Scientist: The binder covers a surface of strands and loops on an RNA-binding protein from a Flavobacteriaceae bacterium, and reaches a helix nearer the end of the chain.

The target sequence, possibly a single domain, is MRADLILWNLRYFKSRTLASQACKNGRIKVLGKSIKPSKEIFIGDKIFINKDQILKDITILKLPKNRIGAKIIDLYRKEEGVINKSNNINIKNISIKRTKGSGRPTKKERREIDKYSVK

The starting binder, a 66-residue minibinder, is SIEYLFDRLKYVVKQAYPLYSKEELREERLKYFRARSKDLGYEPTEEEIREYLSDFDFYFNYFKNQ

This is the structural model for those sequences.
């Protein structure tokens, strides 16, 4: 699904045209890079949004097929961090940080997880 | 780095497993892994794809069966 459509459907912009313009102006990033309005977005993507001096970092949980009502929007995305640059110095680190080893589970680590996850 | 894609997998599956069938989410995860690996300038090997989907299967079954 296109990035501009998702941003409009998730109510980050008042119109799809404004969402598309935000992409073109470099205010929307995935993997630290500005994206085109047409960039394909997947479930689990982390999207960085810079709007009106507010920096947001969101994770996509479900692909919105239409403009989503504000009451149910949390079913579609999770806001991981918010920084308001214009009002206060309230800096939340939006970057994804590795815990401990930062790598994927090895076969050995997976075996240990299985031991603890089974009754 | 590609390790980022692996590191996020558990979290994504935890959030999404109630919303999708295993097959639907698995297919979406494969497309994501290929597309975002390419964006990072890396073509994943067949082994890396198998490892990613194996980790997916493990996490999905884990959260589904809690």
């Amino acid at each position: 699904m296109r990035a501009d459509l998702i941003l409009w459907n998730l109510r980050y912009f008042k119109s799809r045209t404004l969402a598309s313009q935000a992409c073109k102006n470099g205010r929307i990033k995935v993997l630290g890079k500005s994206i085109k309005p047409s960039k394909e977005i997947f479930i689990g993507d982390k999207i960085f949004i810079n709007k009106d001096q507010i920096l947001k970092d969101i994770t996509i949980l479900k692909l919105p097929k239409n403009r989503i009502g504000a009451k149910i929007i949390d079913l579609y995305r999770k806001e991981e961090g918010v920084i308001n640059k214009s009002n206060n110095i309230n800096i939340k680190n939006i970057s994804i940080k590795r815990t401990k080893g930062s790598g994927r589970p090895t076969k050995k680590e997976r075996r240990e997880i299985d031991k603890y996850s089974v009754k | 780095s590609i390790e980022y894609l692996f590191d996020r997998l558990k979290y994504v599956v935890k959030q999404a497993y109630p919303l999708y069938s295993k097959e639907e989410l698995r297919e979406e995860r494969l497309k994501y892994f290929r597309a975002r690996s390419k964006d990072l300038g890396y073509e994943p090997t067949e082994e890396e794809i198998r490892e990613y989907l194996s980790d997916f299967d493990f996490y999905f079954n884990y959260f589904k069966n809690q």

How do they meet?

Colleague: Binder helix 1 lies along the target's G44, K46, T59, L61 and E80. Helix 2 covers the target's L31, F42 and I43 and forms salt bridges with its K39 and D45, while helix 3 reaches its R110. None of these binders has been made or assayed, so every structure and outcome is a prediction.

Scientist: We compare each mutant with the template, the best design so far. What do S1P, Y20P and D55N do together?

Colleague: They are predicted to be severely deleterious, and the binder cannot be placed reliably. In the template, S1 has no lasting target contact, Y20 in the loop after helix 1 rests against the target's I43 and K62, and D55 pairs with its R110. Proline restricts the backbone and asparagine lacks the charge, so either could contribute.

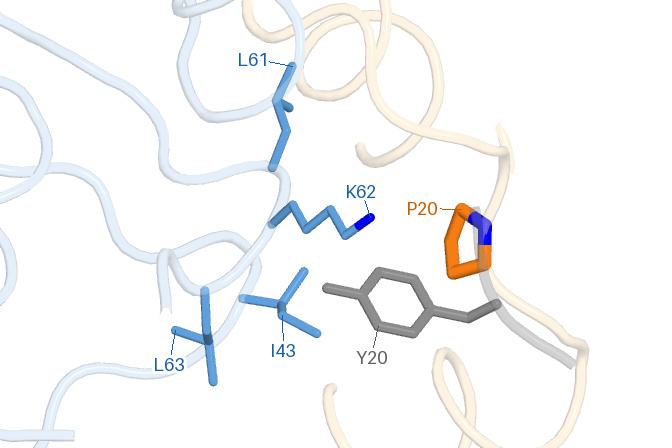
Y20P is overlaid on the template's pose near target I43, L61 and K62, with the old side chain gray, the new one orange and target residues blue. These views use one predicted model apiece and draw its polar contacts as dashes; the text follows the consensus of the predictions, so the two can differ.

Scientist: What about L19F, Y20K and Y32F?

Colleague: This mutant is far inferior by the score, with no dependable pose. Binder L19 only grazes the target's L61 and L75, while Y32 lies against its F42 and D45. Losing the Y32 hydroxyl may matter, as may putting a positive lysine at position 20 near the target's K62.

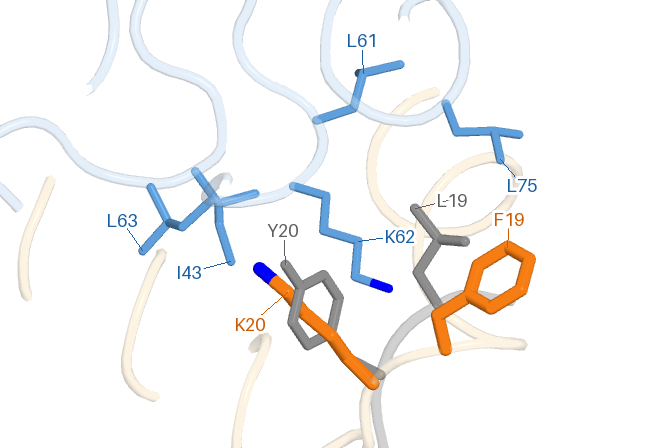
Y20K and L19F are overlaid on the template's pose near target I43, L61, K62 and L75.

Scientist: And L19E, R36L and D39H?

Colleague: The combination is predicted to be very damaging. Binder E19 gains a salt bridge with the target's K62, but helix 2 gives up a lot. Its R36 touches the target's V30, L31 and F42, hydrogen-bonds to the E40 backbone and pairs with D45; leucine keeps only the L31 contact. Binder H39 finds new contacts but loses the salt bridge to target K39, and the pose shifts. The lost polar links plausibly outweigh the gains.

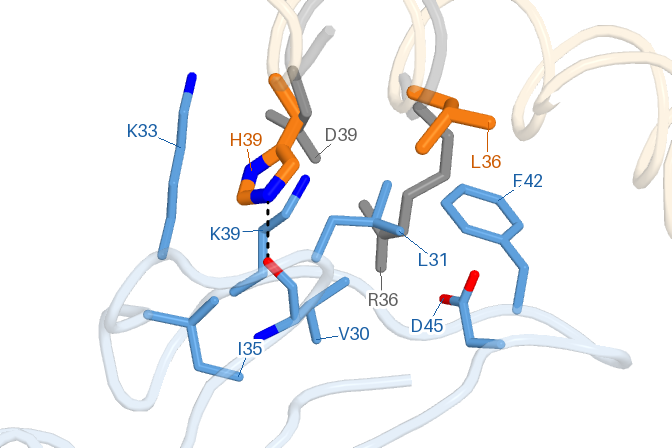
R36L and D39H are shown with target V30, L31, K33, K39, F42 and D45.

Scientist: How does R8Y with D39E fare?

Colleague: It is expected to be a much weaker binder, and its position is uncertain. In helix 1, R8 lies along the target's K46 and hydrogen-bonds to its T59. Tyrosine removes the like charge near K46, but a rigid ring may fit poorly there. Glutamate at binder position 39 keeps the charge with a longer reach, and I can't separate the two effects.

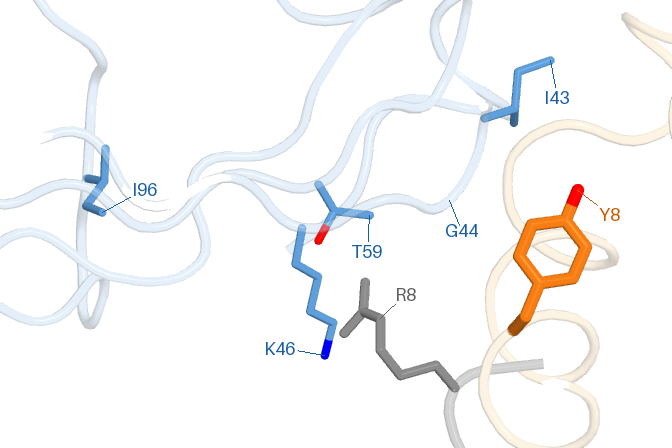
R8Y is shown with target G44, K46 and T59.

Scientist: What happens with E43S, E48D and F58H?

Colleague: They are predicted to be beneficial, and this mutant becomes the template. Binder position 43, in a loop, has no persistent contact either way. In helix 3, D48 loses a faint touch with the target's R104, and H58 gives up the phenylalanine's packing against its R110 and I113. These contacts don't explain the gain.

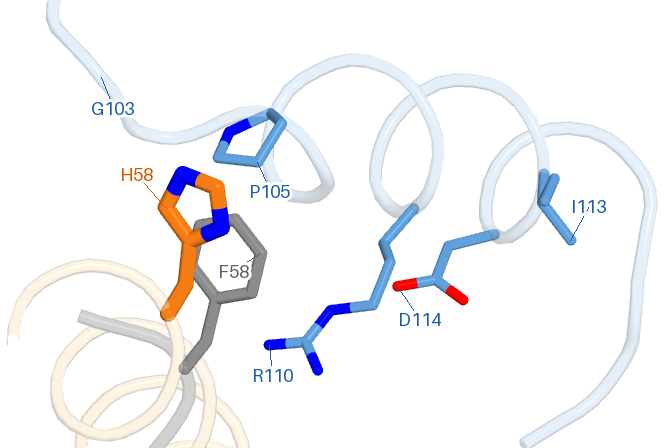
F58H is shown with target P105, R110 and I113.

Scientist: What is the outcome of K31E and L40V?

Colleague: The pair is predicted to be strongly deleterious, leaving no trustworthy pose. Binder K31 leans on the target's F42, and binder L40 on its L31. Glutamate reverses a charge near the target's E40, while valine is shorter and less suited to a helix. Either could unsettle helix 2.

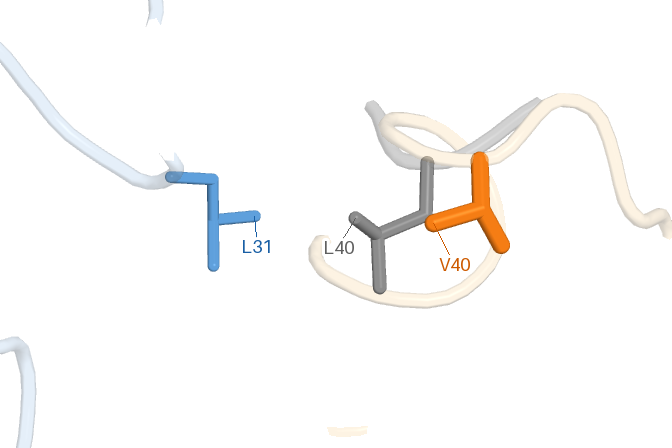
L40V is overlaid on the template's pose beside target L31.

Scientist: How about Y20H, Y42E and H58F?

Colleague: This mutant is superior by the score, so it is the new template. Binder H20 keeps the tyrosine's contact with target I43, also touches K62, and hydrogen-bonds to the L61 backbone. A compact ring with polar nitrogens seems suited to that spot. The restored F58 meets the target's R111, and binder position 42 stays out of steady contact. No edit can take sole credit.

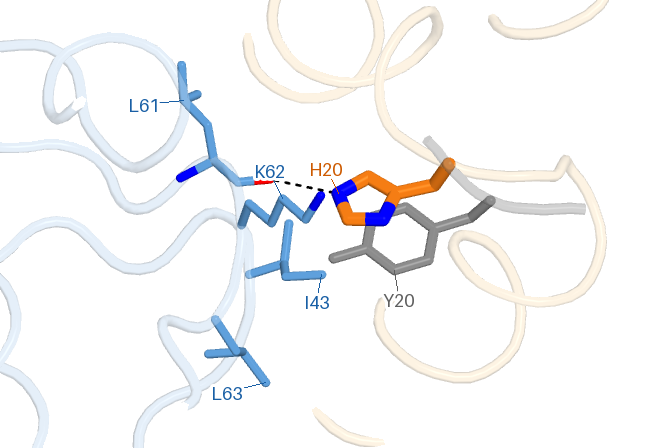
Y20H is shown with target I43, L61 and K62.

Scientist: And E28K, Y32R and R36H?

Colleague: They are predicted to be highly damaging, with no reliable placement. All three alter the face of helix 2 that covers the target's F42 to D45. Binder E28 hydrogen-bonds to the target's I43 backbone, Y32 covers its F42, and R36 pairs with its D45. Histidine probably cannot match arginine's reach or charge, and the other edits bring positive charge to an already basic target.

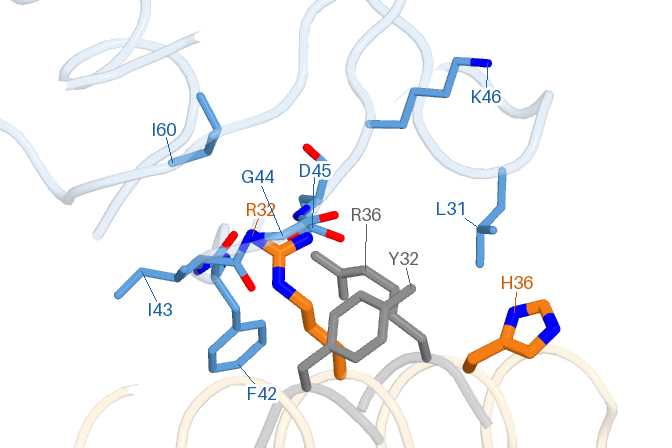
R36H and Y32R are overlaid on the template's pose near target L31, F42, I43 and D45.

Scientist: What do H20Y, E28A and R29K give?

Colleague: The mutant is far inferior by the score, and its pose is unresolved. Each edit changes a side chain that hydrogen-bonds to the target backbone: binder H20 at L61, and binder E28 and R29 at I43. Disturbing these together may be too much, though no single bond is shown to be essential.

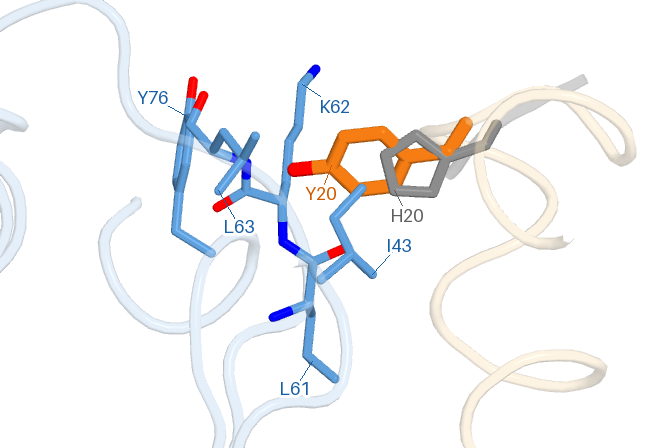
H20Y is overlaid on the template's pose near target I43, L61 and K62.

Scientist: And H20Y alongside D7E and Q15N?

Colleague: That is expected to be a far weaker binder. Binder Y20 still touches the target's I43 but loses the K62 contact and the L61 backbone bond. In helix 1, the shorter N15 still meets target L61, while E7 loses the aspartate's glancing contact with target R98 and T99. The result fits a preference for histidine at position 20 without isolating it.

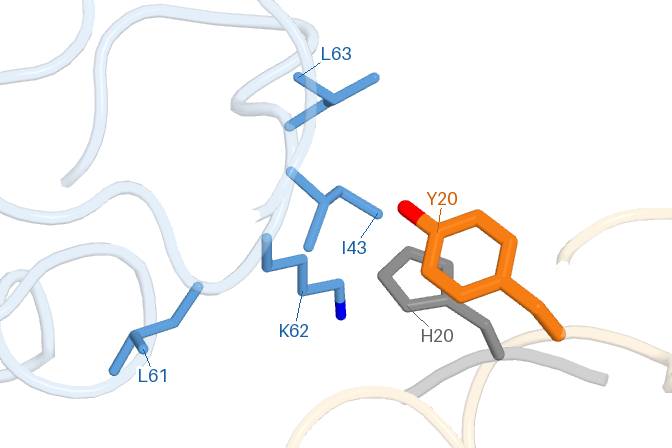
H20Y is shown with target I43, L61 and K62.

Scientist: What about K31Q, A35Y and F58Y?

Colleague: They are predicted to be heavily deleterious. Binder A35 sits against the target's F42, and tyrosine there adds contacts with its K39 and E40, including a hydrogen bond to K39. Yet the pose shifts, binder Q31 only brushes F42, and Y58 loses target R111. The large ring may force helix 2 to reposition.

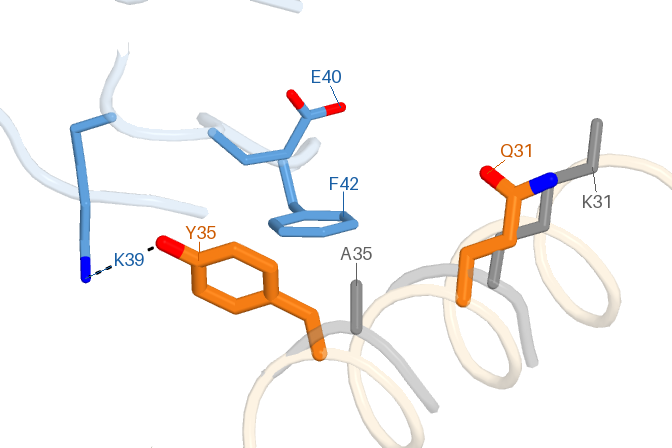
A35Y and K31Q are shown with target K39, E40 and F42, with the old binder overlaid on the new pose.

Scientist: How do K31R and E51I compare?

Colleague: Together they are predicted to be neutral, so the template stays. Binder R31 keeps the contact with target F42 and adds a salt bridge to its E40. In helix 3, I51 loses the glutamate's bridges to target R104 and R110, and binder D48 also lets go of R104. Gain and loss may cancel, or both may be minor.

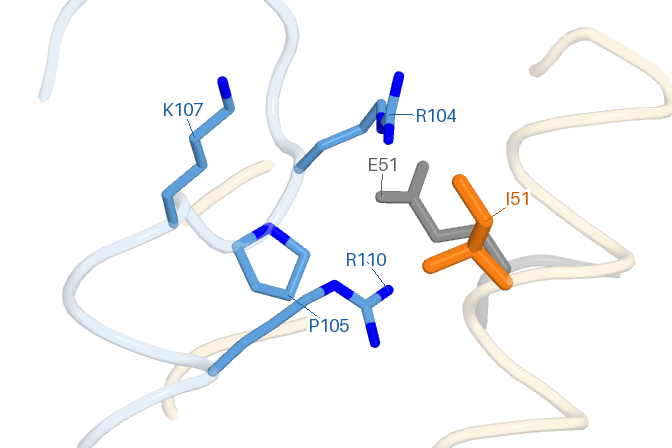
E51I is shown with target R104 and R110.

Scientist: What comes of L9M and R29L?

Colleague: The pair is predicted to be advantageous and is carried forward. Binder L29 replaces arginine's hydrogen bond to the target's I43 backbone with nonpolar packing against that residue, a sensible match for isoleucine. Binder A16, L19 and Y32 gain contacts with target L61, L75 and G44 respectively, while H20 and L25 leave I43. Position 9 has no steady target contact before or after, but methionine could help indirectly.

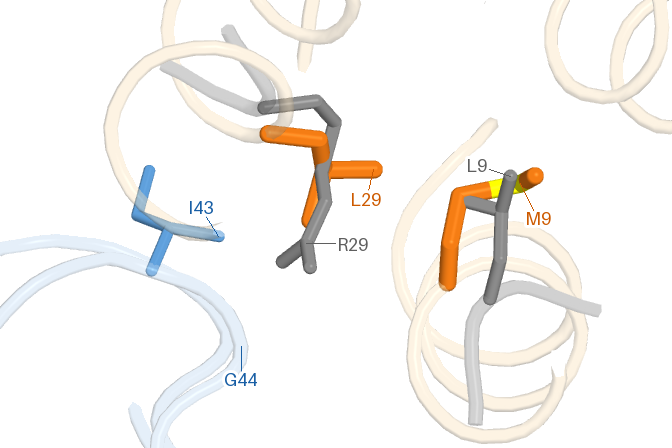
R29L and L9M are shown with target I43 and G44.

Scientist: And E3H, A16V and K31H?

Colleague: This mutant is greatly inferior by the score. Binder H3 gains packing and a backbone hydrogen bond at the target's R104, V16 still touches its L61, and H31 still touches its F42. But the pose moves, and binder Y11, Q15 and L19 lose target I96, L61 and L75. The branched valine may crowd helix 1 out of place.

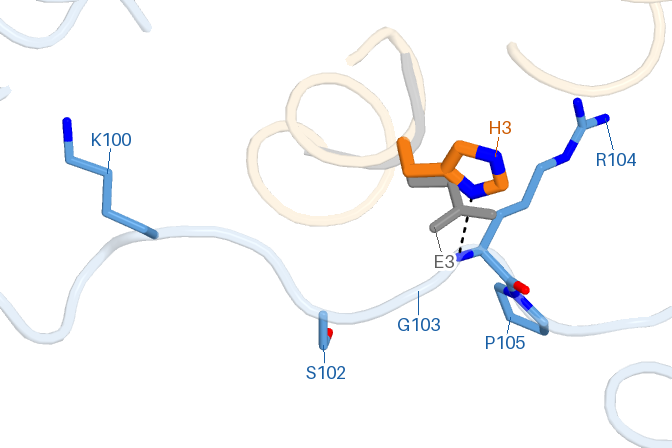
E3H is shown with target G103, R104 and P105.

Scientist: What do D7E, E28A and D48L do?

Colleague: They are predicted to be tolerated, with no real gain, and are not kept. Binder E7 preserves the aspartate's salt bridge to target R98, A28 still touches target I43, and position 48 stays clear of the target. As the pose shifts, binder R8 pairs with target E80 and L29 loses I43. So D7E and E28A, both seen in poor mutants, are acceptable in this setting.

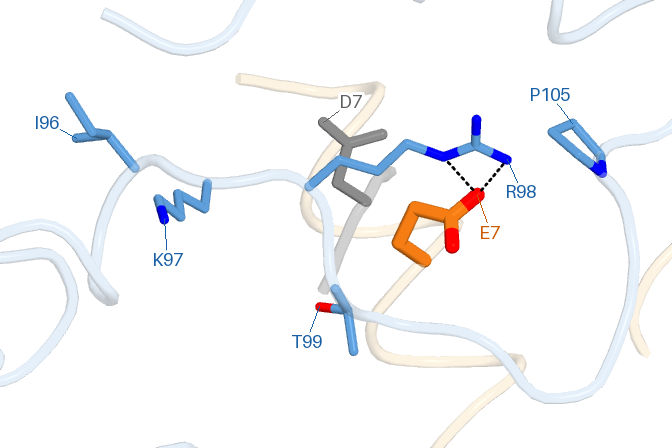
D7E is shown with target I96, R98 and T99.

Scientist: How about K31Y and Y32N?

Colleague: The effect is predicted to be neutral, leaving the template unchanged. Binder Y31 rests on the target's F42 as lysine does. Binder N32 also touches F42, and trades the tyrosine's packing against target G44 and D45 for hydrogen bonds to D45 and the I43 backbone. These may compensate for the lost ring.

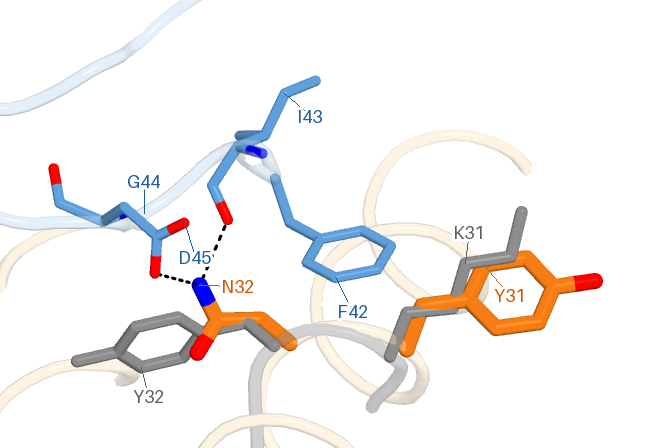
Y32N and K31Y are shown with target F42, I43, G44 and D45.

Scientist: And R8T with Y11M?

Colleague: That mutant is expected to be a weaker binder. Binder R8 hydrogen-bonds to the target's T59 and G44 backbone, whereas the short threonine merely skims G44. Binder Y11 hydrogen-bonds to target E80 and lies against I96, but methionine holds neither. The pose shifts, probably because helix 1 loses these anchors.

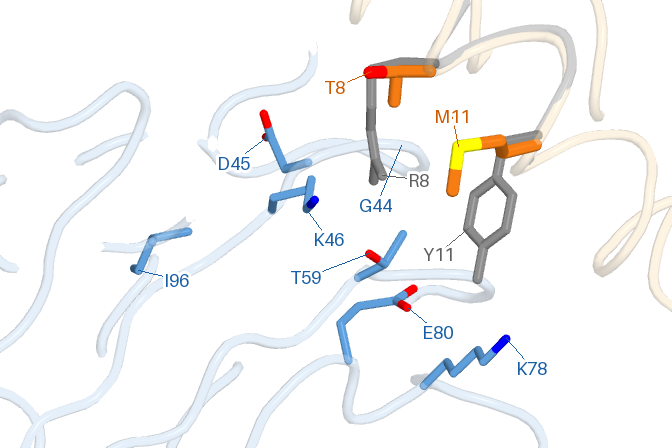
Y11M and R8T are shown with target G44, K46, T59, E80 and I96.

Scientist: What about L29F, E47A and E51K?

Colleague: They are predicted to be tolerated, about level with the template, which stays. Binder F29 touches the target's G44 instead of I43, and position 47 has no steady contact either way. The pose shifts, and binder positions 51 and 55 both lose their salt bridges to target R110, suggesting that those bridges are dispensable here.

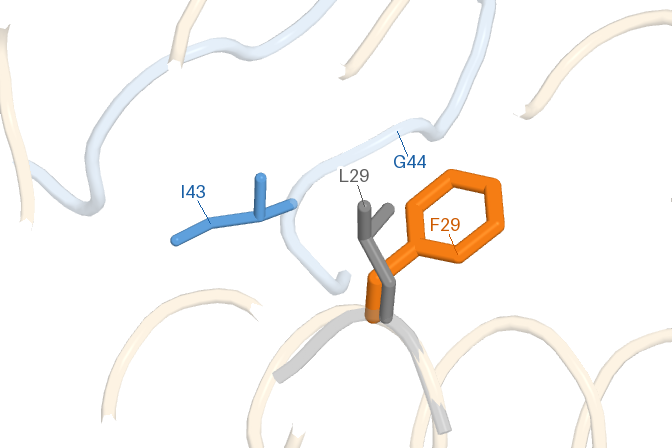
L29F is shown with target I43 and G44.

Scientist: Which design is best overall?

Colleague: The one carrying L9M, Y20H, R29L, Y42E, E43S and E48D. It is far superior to the start by the score, and its interface is predicted with confidence.

Its sequence is SIEYLFDRMKYVVKQAYPLHSKEELREELLKYFRARSKDLGESPTEEDIREYLSDFDFYFNYFKNQ

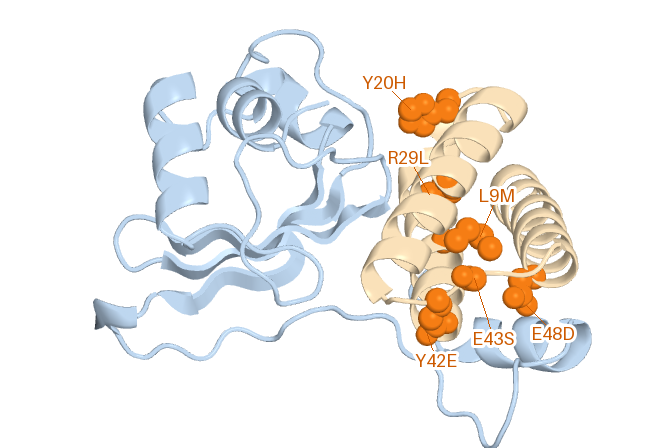
The final complex shows the target in pale blue and the binder in pale orange, with side chains that differ from the start as orange spheres.

Scientist: What does this target want from a binder?

Colleague: The predictions favor coverage of its exposed L31, F42, I43 and L61, with hydrogen bonds around them, though grouped edits make each preference an inference. On binder helix 1, they favor R8 reaching target G44 and T59, Y11 bonding to target E80, and a small A16. In the following loop, histidine at 20 suits the target's L61 backbone.

On helix 2, they favor a nonpolar residue at 29, tyrosine at 32 or asparagine alongside Y31, a small A35, and L40 against target L31. Binder R36 and D39 supply the charges matching target D45 and K39. Helix 3's salt bridges look more negotiable. The things to avoid are shortening R8 or R36, adding bulk at 16 or 35, putting an acid at binder position 31, and gaining a peripheral contact at the expense of the central fit.